# Fitting a nanobody to a DUF4160 domain

The surface this nanobody covers is a patch of strands and adjoining loops, where greasy side chains lie among acidic and basic ones. It belongs to a DUF4160 domain-containing protein from unclassified Acidobacteriota. Every structure and effect on binding here is computed from a predicted interface, not measured.

The target: MPTFVRRGGFEIRIYTLDHPPPHVHVFKAGAILKVDLSTCLVTEIAGDISDRNVRRAERLVAAHAEGLRQEWETLHGQE

The starting nanobody: QVQLVESGGGLVQAGGSLRLSCAASGITDSIVFMGWYRQAPGKERELVAGIMLRDGSGYYADSVKGRFTISRDNAKNTVYLQMNSLKPEDTAVYYCAAYEDGGGLISYWGQGTQVTVSS

A model of the two together, with the target as the first chain:
């Protein structure tokens, strides 16, 4: 699964086999976060991550939101 | 249910090597990550090394790059951490971890294995 954005130790990925609602996975220092693309908020976390880095992940997704939503539509073809 | 059992910890002199093993049971196709964390007394638990199982990509903490190697056997039920050139600051309890993504993210943790590096 290709990394869509790689910045500051954060990696944003979109999986081709995911289902709605539109979301991305953000990886940071071994933690995985699901981030909803409509709100750009973290909805789920696996692993250990600080609150500060959760907010940083949300800001990074928001900064790239238009491109991420377009890539979601390209990969999943529906919306 | 995923269960993780660590082995291979112990006491070793600085400069030495240890190999940790994490045997997993109950693994499903929804497991997306396996890796090793460590926690020294009075410190937060930190990731040491991990493998993203869907694409095989690996991660290493900067403090262990070039000294530690994570690997997974072909049966995909066991991950290993080869720890070389050990230092006293590597002394910690090492925990195996796995993340499941089956509609929600879930973390599973082993009980931990003590690694002590003497000077």
């Amino acid at each position: 699964m290709p990394t869509f954005v790689r910045r500051g130790g954060f990696e944003i990925r979109i999986y081709t086999l995911d289902h709605p609602p539109p979301h991305v996975h953000v990886f940071k220092a071994g933690a995985i976060l699901k981030v909803d693309l409509s709100t750009c908020l973290v909805t789920e976390i696996a692993g250990d991550i600080s609150d500060r880095n959760v907010r940083r992940a949300e800001r990074l997704v928001a900064a790239h939101a238009e491109g991420l939503r377009q890539e979601w539509e390209t990969l999943h073809g529906q919306e | 249910q995923v269960q993780l059992v660590e082995s291979g910890g112990g006491l070793v002199q600085a400069g030495g090597s240890l190999r940790l093993s994490c045997a997993a049971s109950g693994i499903t196709d929804s497991i997306v990550f396996m890796g090793w964390y460590r926690q020294a007394p009075g410190k937060e638990r930190e990731l040491v090394a991990g493998i993203m199982l869907r694409d095989g990509s690996g991660y290493y903490a900067d403090s262990v790059k070039g000294r530690f190697t994570i690997s997974r056997d072909n049966a995909k039920n066991t991950v290993y951490l080869q720890m070389n050139s050990l230092k006293p600051e590597d002394t910690a309890v090492y925990y195996c971890a796995a993340y499941e993504d089956g509609g929600g993210l879930i973390s599973y943790w082993g009980q931990g294995t003590q690694v002590t590096v003497s000077s």

Numbering is sequential along each chain, with no antibody scheme. All mutations are in the binder, and each design is built on and compared with the best so far, the working design.

## Design 1

Is weaker binding predicted for V to L at position 32, Y to F at 99, D to F at 101 and L to I at 105? Yes, it is predicted to be far weaker, and no reliable complex emerges. Binder D101 in CDR3 starts out forming a salt bridge with target K34, which phenylalanine cannot do. That may matter, but four simultaneous mutations obscure the cause.

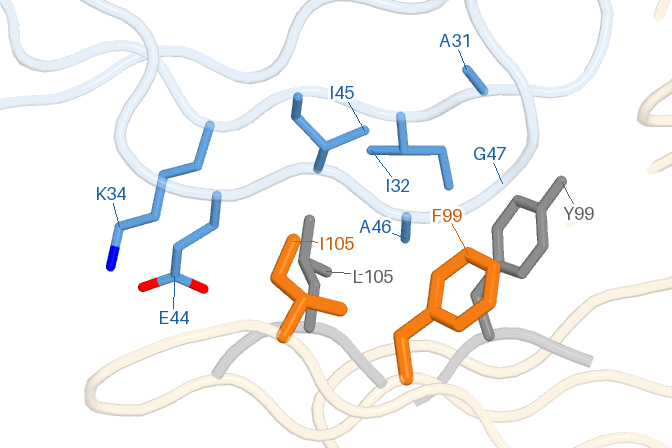
L to I at 105 and Y to F at 99 near target I32, K34 and A46, with old side chains gray, new ones orange and target residues blue. Each close-up shows one of several predicted models, with close polar atoms joined by dashes; the description keeps to bonds found in a majority of the models.

## Design 2

Suppose M to V at position 52, G to K at 103 and L to D at 105 impair recognition. True? True, and severely, in a prediction that yields no dependable pose. Binder L105 nestles against target I32, K34, E44, I45 and A46. Aspartate would bring a charge into that partly greasy site, beside an acid, so it is a plausible culprit.

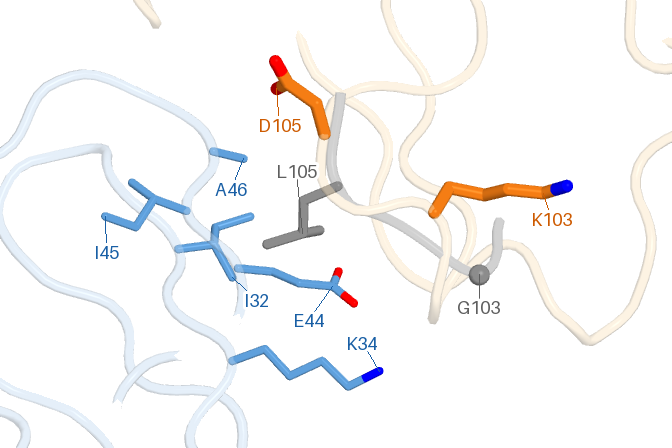
L to D at 105 and G to K at 103 near target I32, K34 and E44.

## Design 3

How does predicted affinity respond to M to V at position 52, Y to D at 99, G to D at 104 and L to V at 105? It probably falls steeply, and the binder's placement becomes uncertain. Binder M52 in CDR2 rests on target F27 and I32, while binder Y99 covers target G30, I32, A46 and G47. Shrinking both, along with the leucine, presumably removes much nonpolar contact.

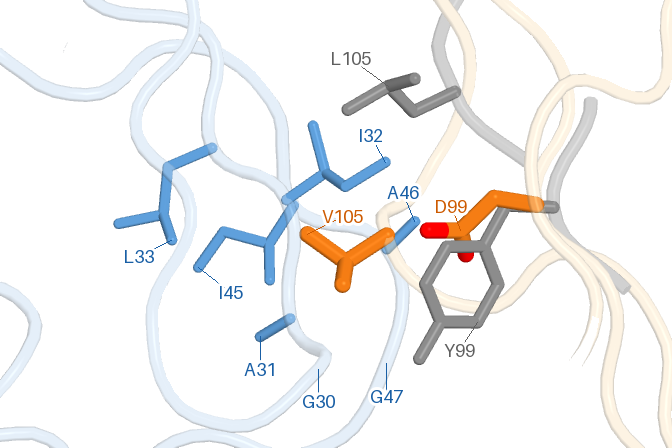
L to V at 105 and Y to D at 99, laid onto the earlier pose near target I32 and A46.

## Design 4

Is modelled binding tighter with F to L at position 33, S to Y at 57, G to Y at 103 and L to D at 105? No, it is predicted to be much weaker, without a trustworthy arrangement. The first three sites only graze the target beforehand, so suspicion falls again on aspartate at 105, though the new tyrosines could also crowd the interface.

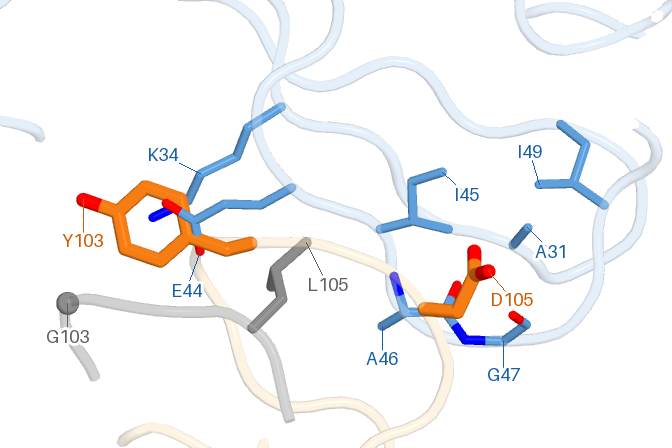
L to D at 105 and G to Y at 103, laid onto the earlier pose near target K34 and E44.

## Design 5

Is poorer binding expected from D to I at position 55, Y to T at 99, G to R at 103 and G to V at 104? Yes, it is computed to be far poorer, with no convincing docking. Isoleucine cannot keep binder D55's salt bridge to target R13, and threonine offers much less surface than the ring at 99. Either could contribute.

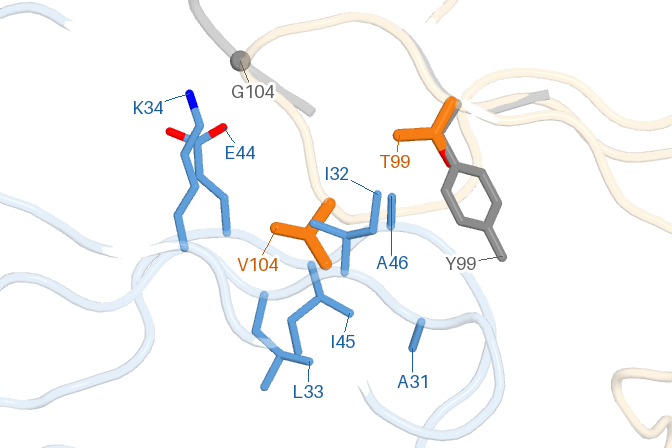
Y to T at 99 and G to V at 104, laid onto the earlier pose near target I32 and E44.

## Design 6

Is it true that G to W at position 103, G to H at 104 and L to I at 105 harm recognition? The prediction says yes, greatly, and leaves the complex unresolved. Both binder glycines skim target K34 and E44. Rings may hinder the loop's turn there, or isoleucine's branch near the backbone may fit poorly.

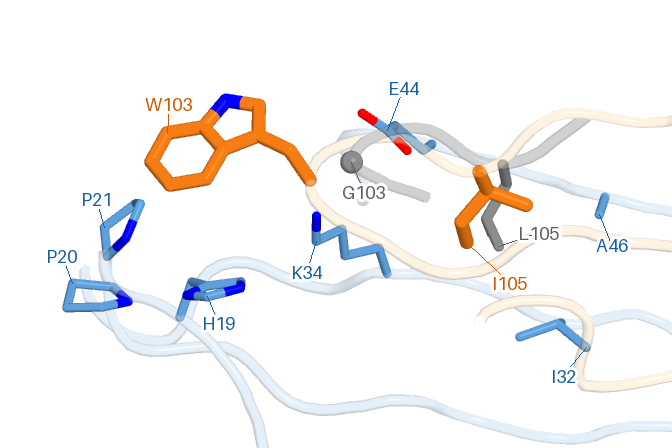
L to I at 105 and G to W at 103 near target H19, I32 and K34.

## Design 7

What does S to K at position 57 do to computed affinity? It probably raises it, and this becomes the working design. The CDR2 serine only brushes target R13, whereas lysine reaches target E11 and forms a salt bridge. That pairing apparently outweighs the like charges of target R6 and R13 nearby.

Other contacts shift too. Binder F33 settles against target I32, while binder Y37 leaves target D48 and binder S107 loses its hydrogen bond to the backbone of target G47.

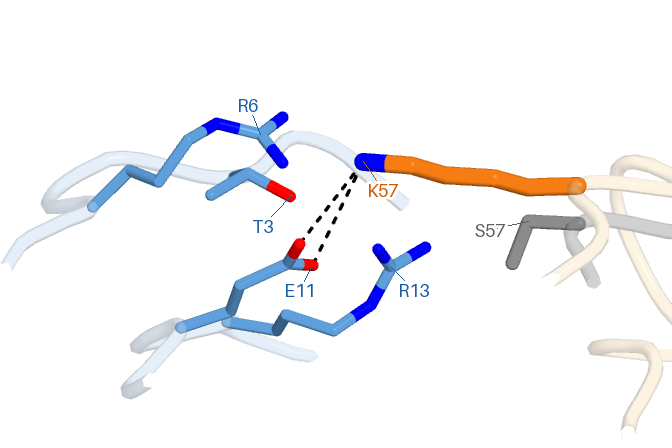
S to K at 57 near target R6, E11 and R13.

## Design 8

Is the nanobody predicted to hold tighter with F to L at position 33, Y to L at 59, Y to D at 99 and L to Y at 105? No, modelled binding is far weaker and the pose unreliable. Binder F33 and Y59 both lie against target F27, and the latter hydrogen-bonds to target E11 and R13. Leucines replace both rings and cannot supply those bonds, but the CDR3 mutations may suffice to explain the drop.

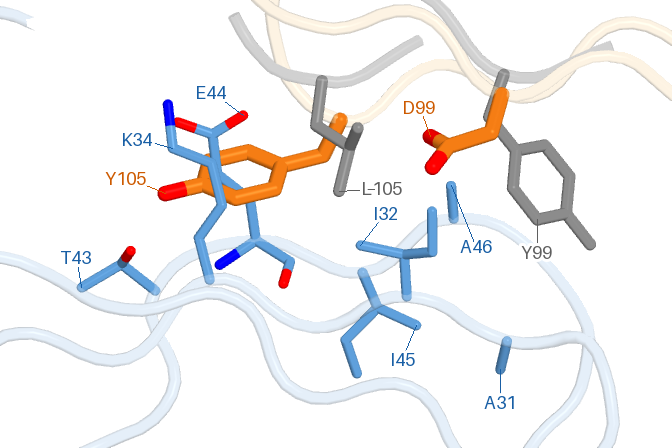
L to Y at 105 and Y to D at 99, laid onto the earlier pose near target I32 and E44.

## Design 9

Would you expect D to E at position 29, V to L at 32 and K to R at 57 to weaken binding? It is indeed expected to weaken sharply, with no credible complex. The contacts do not explain this: binder D29 has no lasting partner, binder V32 hardly meets the target, and arginine keeps the charge that pairs with target E11.

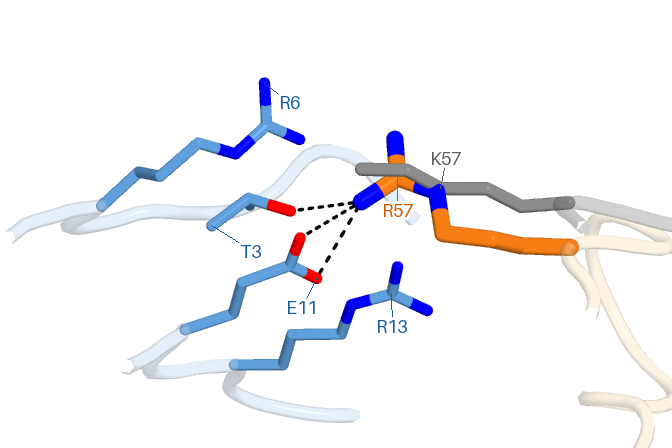
K to R at 57 near target R6, E11 and R13.

## Design 10

Someone claims that L to Y at position 105 impairs recognition. Is that so? It is, heavily, by a prediction that cannot place the binder with confidence. Here one mutation is responsible. The leucine fits against target I32, E44, I45 and A46 while its backbone hydrogen-bonds to target E44. A larger, rigid ring probably cannot occupy that spot without displacing the loop.

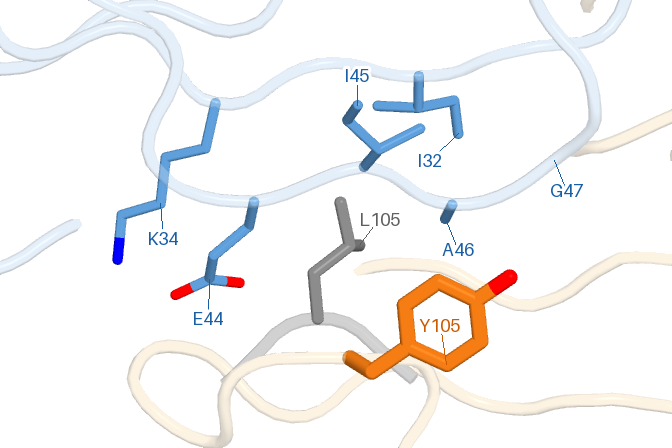
L to Y at 105 near target I32, E44 and A46.

## Design 11

Where does predicted affinity go with F to I at position 33, Y to D at 59, D to M at 101 and G to L at 104? Probably far down, and no pose is persuasive. Methionine cannot reproduce binder D101's salt bridge with target K34 and is a poor substitute in its hydrogen bond to target H25. Aspartate at 59 would also face the acidic target E11. No single cause can be separated.

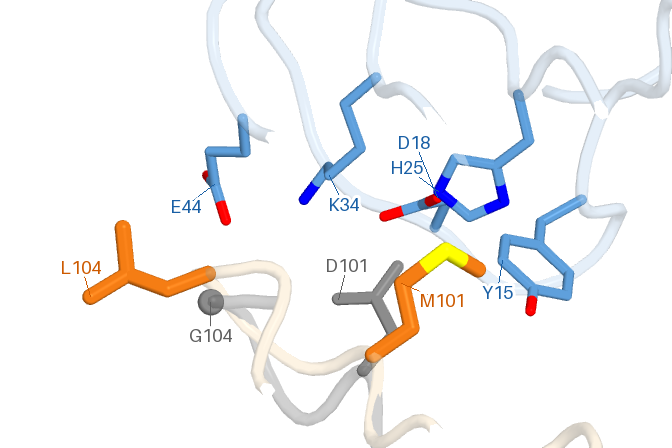
D to M at 101 and G to L at 104, laid onto the earlier pose near target H25 and K34.

## Design 12

Are M to F at position 52, Y to F at 99 and G to T at 104 expected to give a tighter binder? Yes, a far tighter one is predicted, and it becomes the working design. Binder F52 retains target R13 and F27 but lets go of target I32. Binder F99 still covers target I32, A46 and G47, without the hydroxyl's bond to the backbone of target G30. Binder T104 makes only glancing contact, and binder Y59 loses its hydrogen bond to target R13.

These contacts hardly account for the gain. A ring may suit the flat faces of arginine and phenylalanine better than methionine does, but the three mutations share the credit.

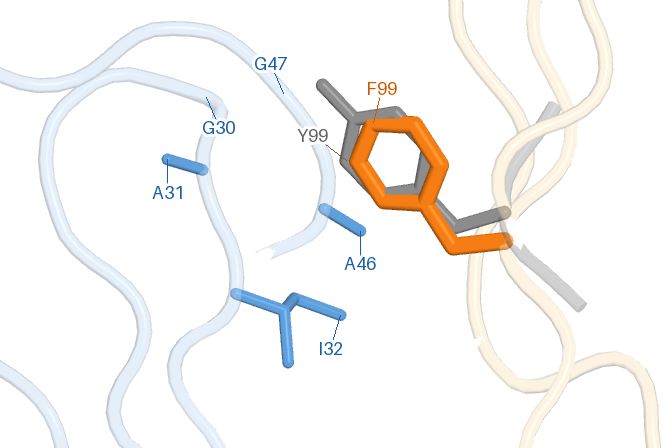
Y to F at 99 near target G30, I32 and A46.

## Design 13

Is weaker binding expected from R to S at position 54, D to S at 55 and K to P at 57? Yes, much weaker binding is predicted. Binder R54 leans on target Y15, binder D55 pairs with target R13, and binder K57 with target E11. None of their replacements keeps a steady contact, which suggests that this stretch of CDR2 is an anchor.

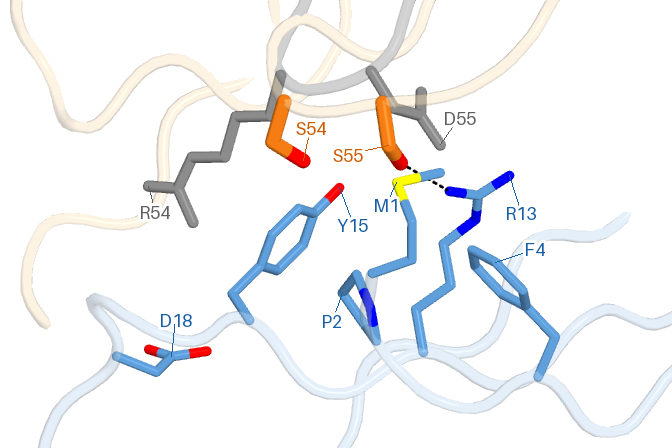
R to S at 54 and D to S at 55 near target P2, R13 and Y15.

## Design 14

True or false: T to G at position 104, L to R at 105 and S to T at 107 impair recognition? True, with a large predicted loss and no secure placement. Binder T104 and S107 are marginal contacts, so the likelier cause is a charged arginine where leucine meets target I32 and A46, although glycine may also loosen the loop.

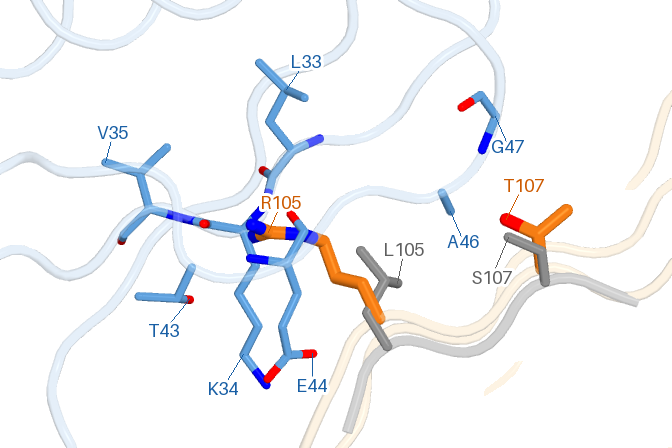
L to R at 105 and S to T at 107, laid onto the earlier pose near target K34, E44 and A46.

## Design 15

How do S to Y at position 30, V to L at 32, G to S at 56 and K to R at 57 change modelled affinity? They probably raise it, and all four enter the working design. In CDR1, binder Y30 reaches target L17 where serine had no steady partner, and binder L32 extends valine's contact with target H25 to target Y15 and I32. Binder R57 keeps the salt bridge to target E11, while binder S56 stays unengaged. Binder R54 gains a hydrogen bond to the backbone of target L17.

Broader nonpolar contact may explain the gain. The same mutations at 32 and 57 appear in design 9, so their effect seems to depend on their company.

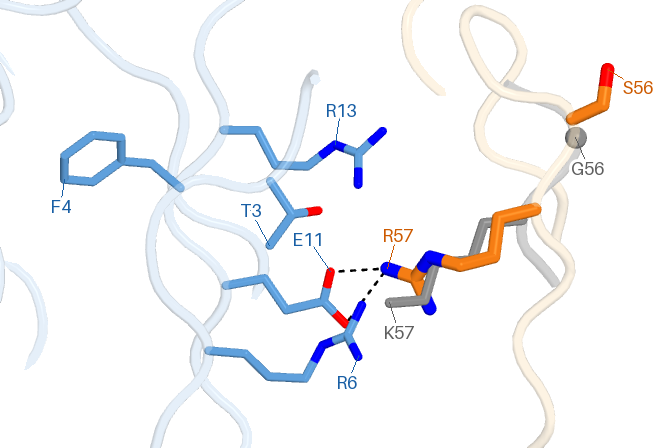
K to R at 57 and G to S at 56 near target R6, E11 and R13.

## Design 16

Does F to A at position 52 tighten predicted binding? No, it is computed to weaken it greatly. The ring lies against target R13 and F27, which alanine scarcely reaches. Binder Y59 gains a hydrogen bond to target E11, but binder R54 loses its bond to target L17. The lone mutation suggests that this site needs filling.

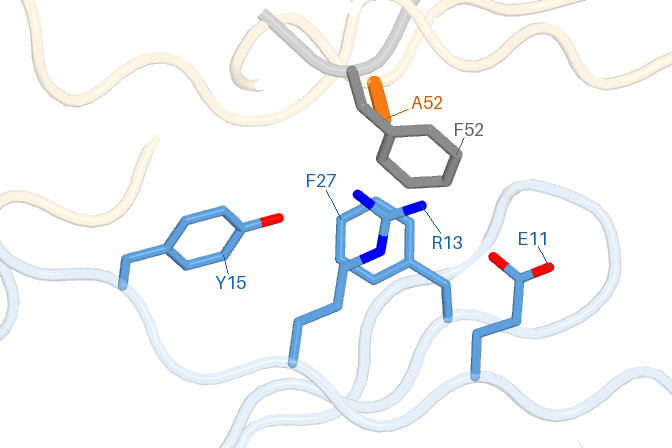
F to A at 52 near target R13 and F27.

## What this target wants

Design 15, carrying forward designs 7 and 12, is the best overall, with a confidently modelled interface and far better predicted binding than the start.

Its sequence: QVQLVESGGGLVQAGGSLRLSCAASGITDYILFMGWYRQAPGKERELVAGIFLRDSRGYYADSVKGRFTISRDNAKNTVYLQMNSLKPEDTAVYYCAAFEDGGTLISYWGQGTQVTVSS

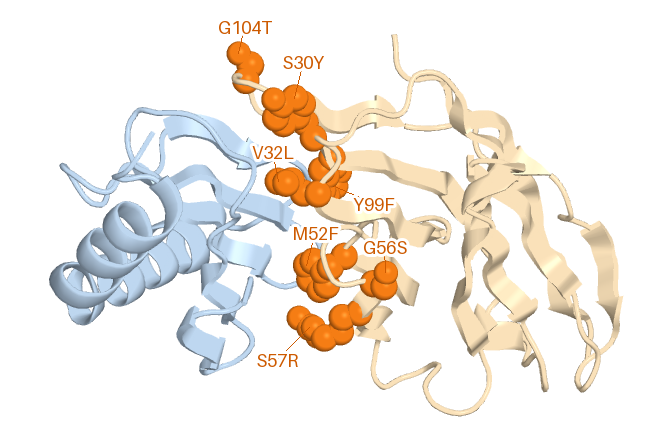
The final complex, with the target pale blue, the binder pale orange and side chains that differ from the start as orange spheres.

The predictions favor a nonpolar core: phenylalanine at binder position 52 against target R13 and F27, phenylalanine at 99 over target I32 and A46, and leucine at 105 beside target I32, I45 and A46. Binder Y30 and L32 extend that coverage toward target L17 and Y15, while rings at 33 and 59 meet target F27.

Around the core they favor matched charges: lysine or arginine at binder position 57 for target E11, aspartate at 55 for target R13, aspartate at 101 for target K34, and the untested framework R45 for target D48.

The clearest things to avoid are alanine at 52 and tyrosine at 105, each tested alone. Evidence from combined mutations also argues against other replacements of binder L105, small polar residues at 99, and stripping the charges from CDR2.